# Fitting a minibinder to RadC

The problem at this site is to cover an oily surface while accommodating the polar groups around it. The target, the DNA repair protein RadC from Sphaerochaeta, presents helices lined with aromatic and aliphatic side chains, bordered by charged residues and a strand. The binder is an 88-residue helical miniprotein.

Target sequence: MTQHEAYSQFAKYTKQQLIHMLASETAIQIRTASDVYSPIMDRLEKYRYKEQEHFFCITLNSAHEVINIHLVSLGLLNRTLVHPREVFKHAIKDNSAAIIIGHNHPSGSLDPSAEDKDITRRMKIAGGILGIKVLDHIIVSPTKGYLSMLEMNLL

Starting binder: SNEPTLEQLERFPARINSPGNYSDDEVLERTRRYLVIRLGDEGARIFQEIEDAGGDPRVLARFRSLPAQIQLLSIALAVLIKTIVAER

Predicted structure:
Amino acid sequence: MTQHEAYSQFAKYTKQQLIHMLASETAIQIRTASDVYSPIMDRLEKYRYKEQEHFFCITLNSAHEVINIHLVSLGLLNRTLVHPREVFKHAIKDNSAAIIIGHNHPSGSLDPSAEDKDITRRMKIAGGILGIKVLDHIIVSPTKGYLSMLEMNLL
Amino acid sequence: SNEPTLEQLERFPARINSPGNYSDDEVLERTRRYLVIRLGDEGARIFQEIEDAGGDPRVLARFRSLPAQIQLLSIALAVLIKTIVAER
Repeated sequence: MTQHEAYSQFAKYTKQQLIHMLASETAIQIRTASDVYSPIMDRLEKYRYKEQEHFFCITLNSAHEVINIHLVSLGLLNRTLVHPREVFKHAIKDNSAAIIIGHNHPSGSLDPSAEDKDITRRMKIAGGILGIKVLDHIIVSPTKGYLSMLEMNLL
Repeated sequence: SNEPTLEQLERFPARINSPGNYSDDEVLERTRRYLVIRLGDEGARIFQEIEDAGGDPRVLARFRSLPAQIQLLSIALAVLIKTIVAER
């Protein structure tokens, strides 16, 4: 449908109906790993994710609502170069209760590497010290969906 | 194609009359934050352009490259802002 047709449909609602619709649509509650995928792919769309690996951090409040999505490292040369200080500086500034970390593979593969497991372990240790829980590490692919390390018992 | 479908519009929240106590300013700020979360600085610009236009639907032509769900949200936002401006 055209934007004009969609506008005409929304114009039929009362102001209070529009308020309730927008309030419902703007709540980004993370209950499962699948809730993370679409927002992350929206943020990655304008980057060269087919040629480059990007590392991200999703900051969450105590109700597990998204505060922000941070692209911590663009065009990673080596995942071992993602240091906890680069991740947690964002989490601290956002007054986060928890974070979700993740990245894409240029190949489109979802298989976690040994490096992915090691970075997860280091981030969990740092989060434990800082009181900011690492809830999951998510690998994303535009063609294959996502893999959650929590769901795979790798967290 | 990023053009919204009728199915996508029909799945935009179905519980229109759900109880809620949101002021105009609260929902506008929530929507601004949502666009920033999804799109970064571009999200803040989109919100500002719609607000500056007073919800005029012609501004929406600039946003056709956005994901369909975000286009629908931007259109609903434009309608709400136009309604608020008309009350003043």

All structures and outcomes here are computed rather than measured, and real binding may differ. Each trial makes one or more swaps in the parent, the best design so far, and is compared with it.

## Trial 1

P13→K, in the binder's first helix, is expected to make no real difference. The proline rests against target M21, S24 and E25, whereas the lysine reaches target Y13. Binder R15 takes over the vacated patch and forms a salt bridge with E25, which may compensate. The starting design remains the parent.

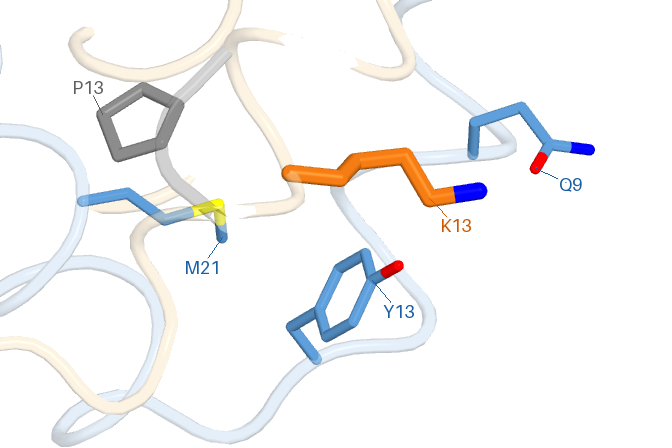
P13→K near target Q9, Y13 and M21, with the old binder overlaid on the new pose, the old side chain gray, the new one orange and target residues blue. Dashes in these pictures mark polar contacts in a single prediction; a bond that most other predictions lack is treated as absent in the text.

## Trial 2

Together, I37→Q and E87→D outperform the parent in silico. In the second helix, I37 lies against target I28, V66, I67 and I69, with a backbone hydrogen bond to R43; the glutamine has no lasting contact. In the last helix, E87 forms a salt bridge with target K15, which the shorter aspartate only grazes.

These local losses do not explain the gain. Elsewhere, binder N21 acquires hydrogen bonds to target N68 and K93, and binder R15 pairs with target E65, so the binder may be settling into a better position. Neither swap can be credited alone, and both pass into the new parent.

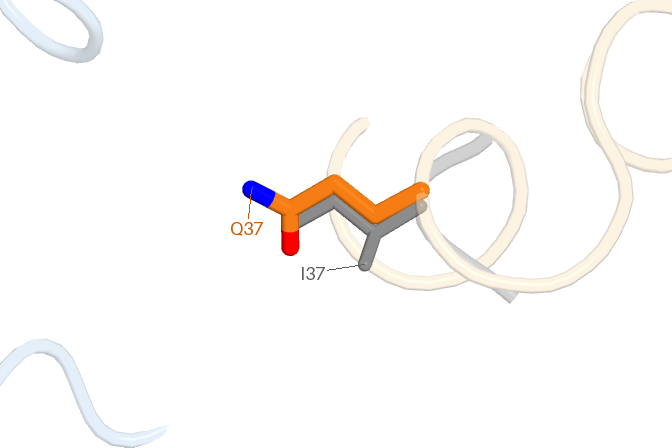
I37→Q with the old binder overlaid on the new pose and no target residue near enough to draw.

## Trial 3

L72→K is expected to hurt. The leucine, in the binder's last helix, sits against the ring of target F10, and the lysine hardly reaches it. Binder P4, L6 and L9 also lose their hold on target M1. A charged group is probably a poor substitute for hydrocarbon beside this ring. L72 stays.

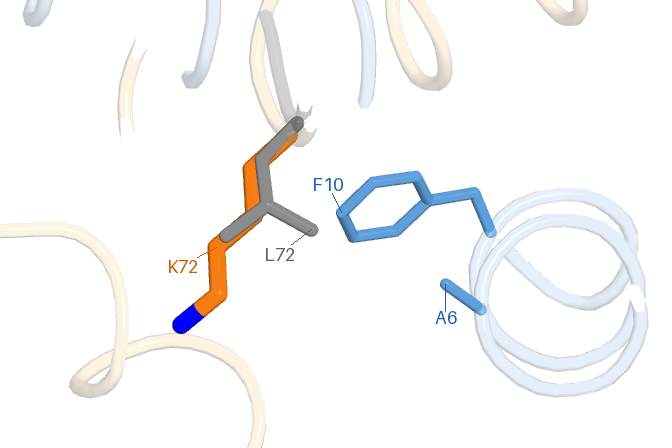
L72→K beside target A6 and F10.

## Trial 4

The pair L72→W and L80→K underperforms by a wide margin in silico. The tryptophan keeps target F10 and adds A6, while the lysine, further along the same helix, meets the same target L18, I19 and L22 as the leucine did. Contact is preserved, but the lysine brings a charge to a greasy patch, where shedding water is costly. That cost or the tryptophan's bulk could be responsible, and both swaps are dropped.

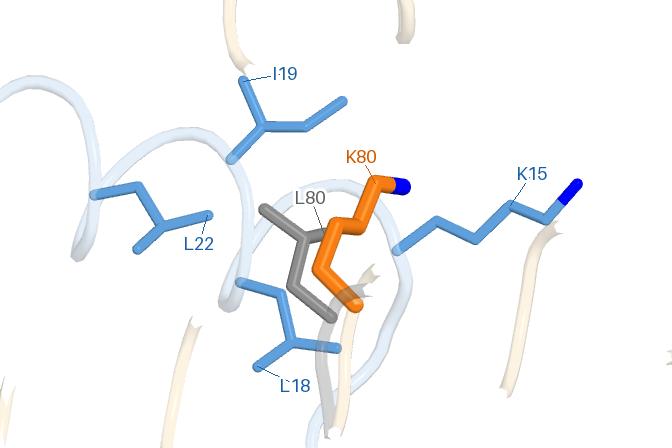
L80→K among target K15, L18, I19 and L22.

## Trial 5

With L9→V and F12→N, the design underperforms in silico. In the parent's first helix, L9 covers target M1, Q9 and F10, and F12 covers target F10, M21 and E25. Neither the shorter valine nor the polar asparagine keeps a steady contact. Uncovering this nonpolar surface is the likely cost, though each swap's share is unknown. The parent stands.

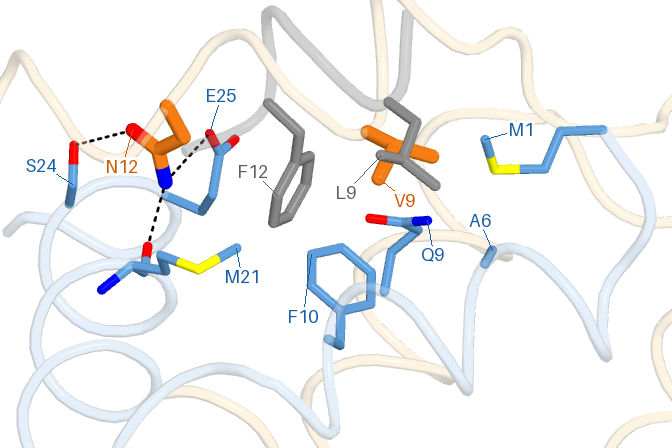
L9→V and F12→N opposite target M1, A6, Q9, F10, M21, S24 and E25.

## Trial 6

Combining Y22→F with V79→N is expected to hurt badly. Binder Y22, in a loop, nestles against target I19, H20, A23 and I67, while V79, in the last helix, fits among target Y7, F10, A11 and L18. The variant cannot be placed reliably on the target, so its contacts are unknown. A polar amide in the valine's hydrophobic niche is a plausible cause, but loss of the tyrosine hydroxyl may matter too. Neither swap is kept.

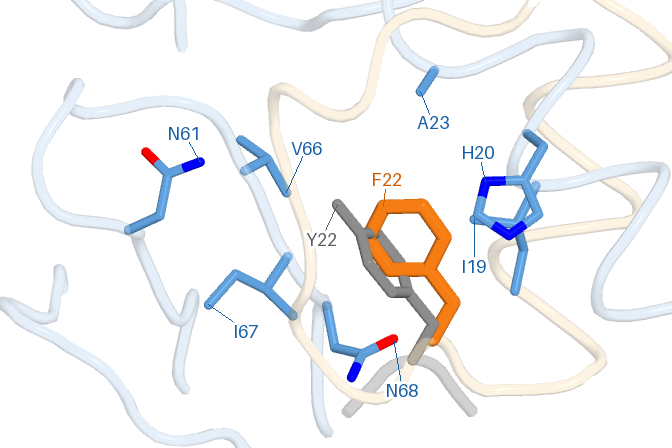
Y22→F with target I19, H20, A23, N61, V66, I67 and N68.

## Trial 7

V27→K with Q69→R falls far short of the parent in silico. The valine, in the second helix, touches target I19 and L22; the lysine retains only I19. In the last helix, Q69 brushes target E25, and the arginine makes a salt bridge to it. Binder Y22 also loses target I19. The new ion pair does not rescue the design, perhaps because the lysine disturbs the hydrophobic cluster, although the arginine could contribute to the decline. Both are discarded.

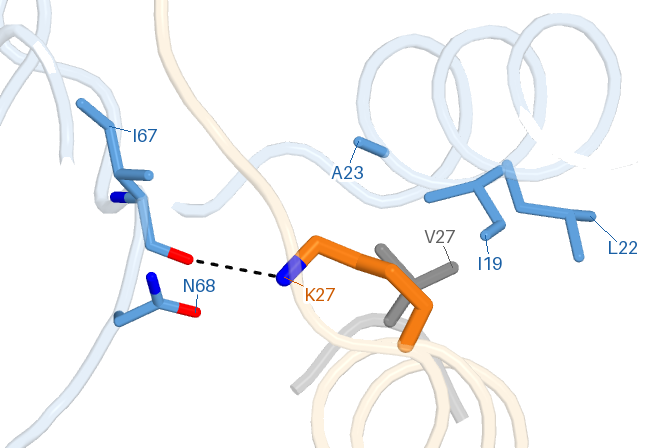
V27→K near target I19, L22, A23, I67 and N68.

## Trial 8

A76→W is expected to hurt severely. The alanine, in the last helix, tucks against target F10 and L22. Tryptophan touches both and adds M21, but the binder loses more distant links, including P4 to target M1 and R15 to target E65. A large ring in so close a fit probably shifts the partners out of register. The alanine is retained.

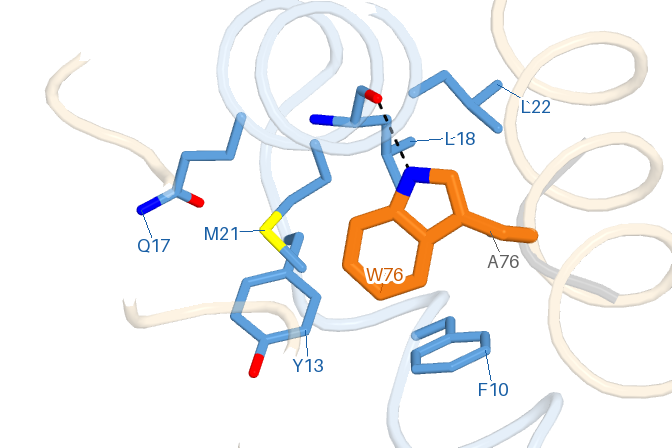
A76→W amid target F10, Y13, Q17, L18, M21 and L22.

## Trial 9

The swaps E3→Q and L80→F underperform in silico. Near the binder's N terminus, the glutamine lies against target M1, which the glutamate only skims. The phenylalanine keeps target I19 and L22 but trades L18 for K15. Its flat ring may fit this patch less well than leucine, though the pairing leaves that uncertain. The parent is unchanged.

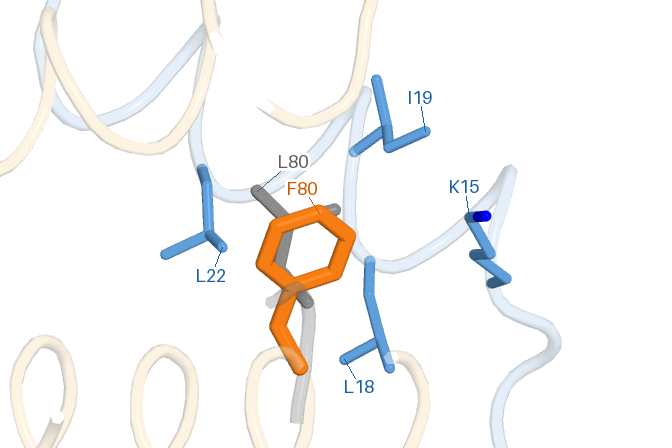
L80→F against target K15, L18, I19 and L22.

## Trial 10

Making L9→I and L80→V together is expected to hurt. The isoleucine touches target A6 in place of M1, Q9 and F10, while the valine keeps the leucine's partners, target L18, I19 and L22. Both replacements are hydrophobic but branch closer to the backbone, which changes their reach and suits a helix less well. Shape may therefore matter at either position, and both leucines stay.

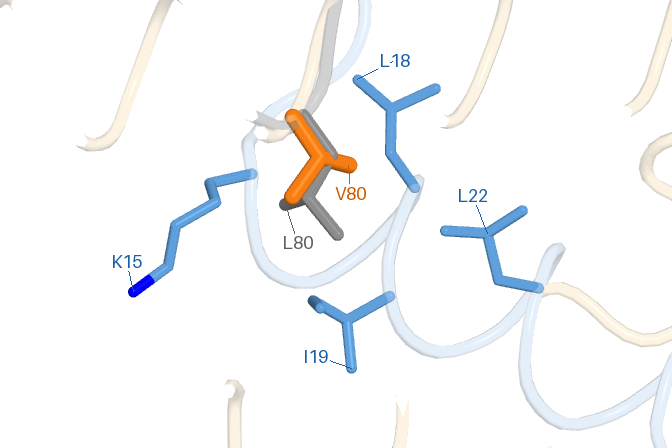
L80→V facing target K15, L18, I19 and L22.

## Trial 11

E26→W plus D87→N underperforms the parent in silico. Binder E26, in the second helix, forms a salt bridge with target R43, leans on N68 and hydrogen-bonds to the I69 backbone. Tryptophan spreads over target I28, R43, V66, N68 and I69, and its hydrogen bond goes to the I67 backbone. Binder position 87 stays marginal to target K15.

Meanwhile, binder L73 and A76 lose target L22. Wider coverage at the strand may come at the expense of helix packing, but the asparagine's effect cannot be separated. Neither swap goes forward.

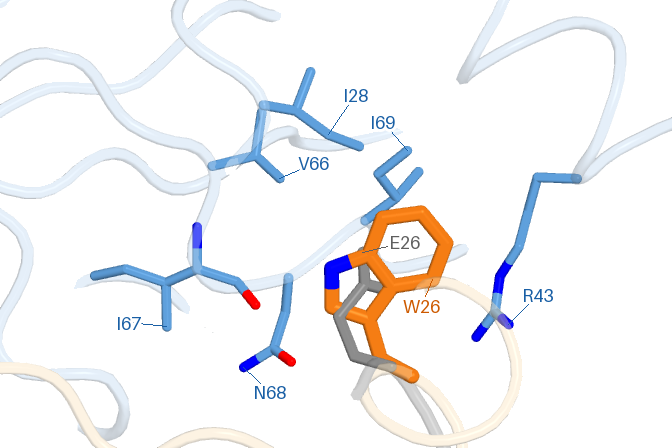
E26→W alongside target I28, R43, V66, I67, N68 and I69.

## Trial 12

T31→V is expected to hurt. The threonine, in the second helix, lightly touches target L22 and T26; valine, with a methyl in place of the hydroxyl, settles against L22. That looks favorable, so the local contacts do not explain the result. The cost may lie in the binder's loop, where N21 loses target D94 and S23 loses a backbone hydrogen bond to target N68. T31 remains.

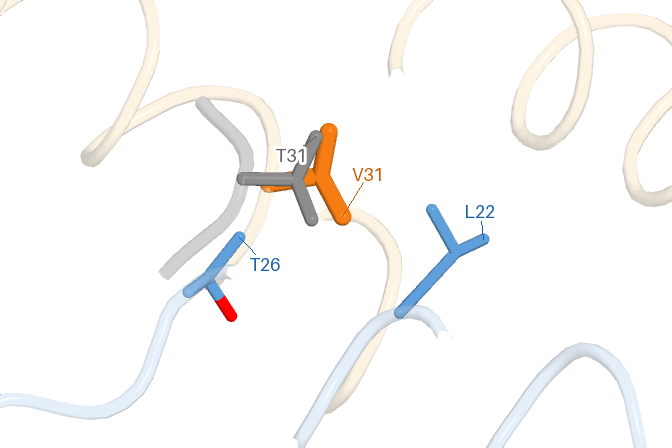
T31→V next to target L22 and T26.

## Trial 13

R64→Y performs about as well as the parent in silico. In this binder loop, arginine and tyrosine alike make only glancing contact with target Q3. The position seems too peripheral for the change from cation to aromatic ring to matter, and the parent keeps R64.

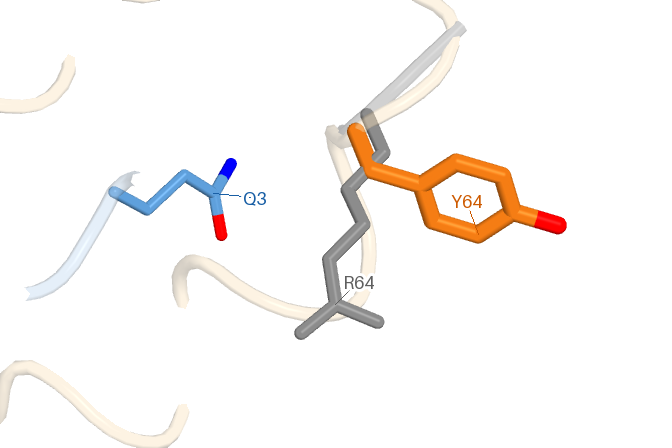
R64→Y near target Q3.

## Trial 14

Y22→W underperforms heavily in silico. The tryptophan retains the tyrosine's partners, target I19, H20, A23 and I67, and adds a hydrogen bond to the I67 backbone. These contacts give no reason for the drop. The niche may suit tyrosine's particular shape and hydroxyl, an inference that also fits the paired phenylalanine swap in trial 6. Y22 is kept.

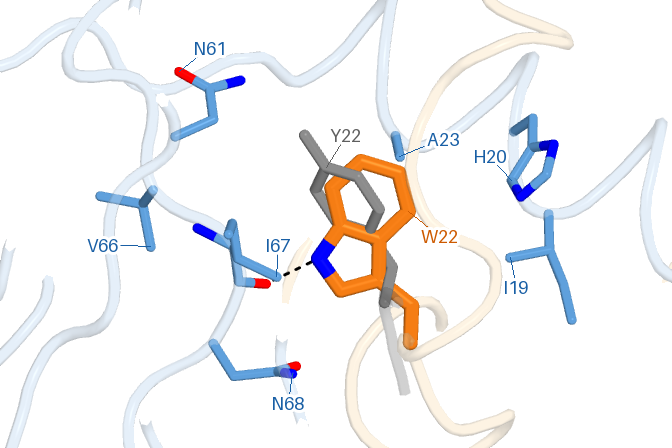
Y22→W among target I19, H20, A23, N61, V66, I67 and N68.

## Trial 15

E26→Q is expected to help. The glutamine gives up the salt bridge to target R43 but still lies against it, keeps N68 and the hydrogen bond to the I69 backbone, and now packs against I69 too. A neutral amide may be cheaper to bury beside this strand than a carboxylate, while avoiding the bulk of the tryptophan in trial 11. The swap is carried forward.

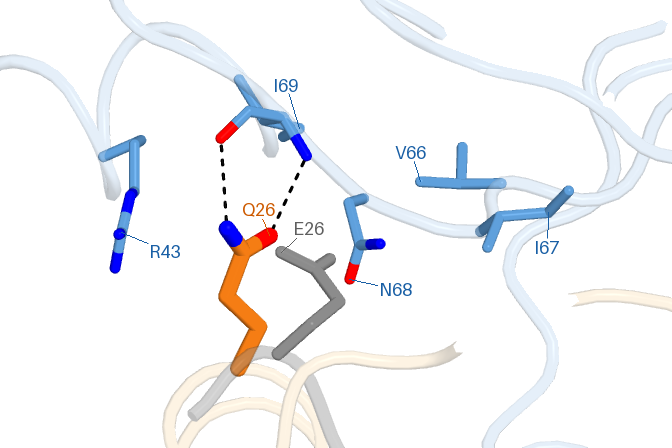
E26→Q beside target R43, V66, I67, N68 and I69.

## What this target wants from a binder

The best design carries E26→Q, I37→Q and E87→D. It far outperforms the starting binder in silico, and its interface is predicted with confidence.

Final binder: SNEPTLEQLERFPARINSPGNYSDDQVLERTRRYLVQRLGDEGARIFQEIEDAGGDPRVLARFRSLPAQIQLLSIALAVLIKTIVADR

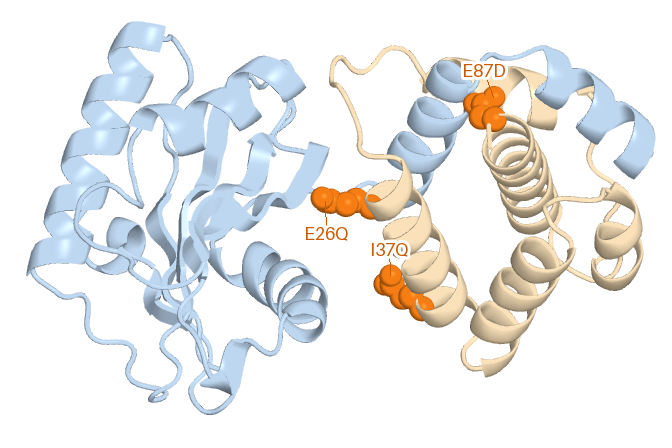
The final complex, with the target pale blue, the binder pale orange and side chains that differ from the start as orange spheres.

The predictions favor a closely fitted hydrophobic core over target Y7, F10, L18, I19, M21 and L22. The binder's last helix supplies L72, I75, A76, V79 and L80, supported by F12 and V27, with L9 covering the target's N terminus. Single swaps argue for a nonpolar side chain at binder position 72 and a small one at 76. The case for keeping L9, F12, V27, V79 and L80 rests on paired swaps, and I75 is untested.

Toward the target's strand, the predictions favor tyrosine at binder position 22, neutral glutamine at 26 and threonine over valine at 31. Binder Q37 and D87 are supported only as a pair, while positions 13 and 64 tolerate the replacements tried. Modelled salt bridges lie around the rim, joining binder D24, E29 and R33 to target K15, R43 and D42, respectively.

The changes to avoid, on this computed evidence, are charged or polar groups in the core and tryptophan at binder positions 22 and 76. An extra contact or salt bridge is not enough to expect tighter binding when the side chain fits its surroundings poorly.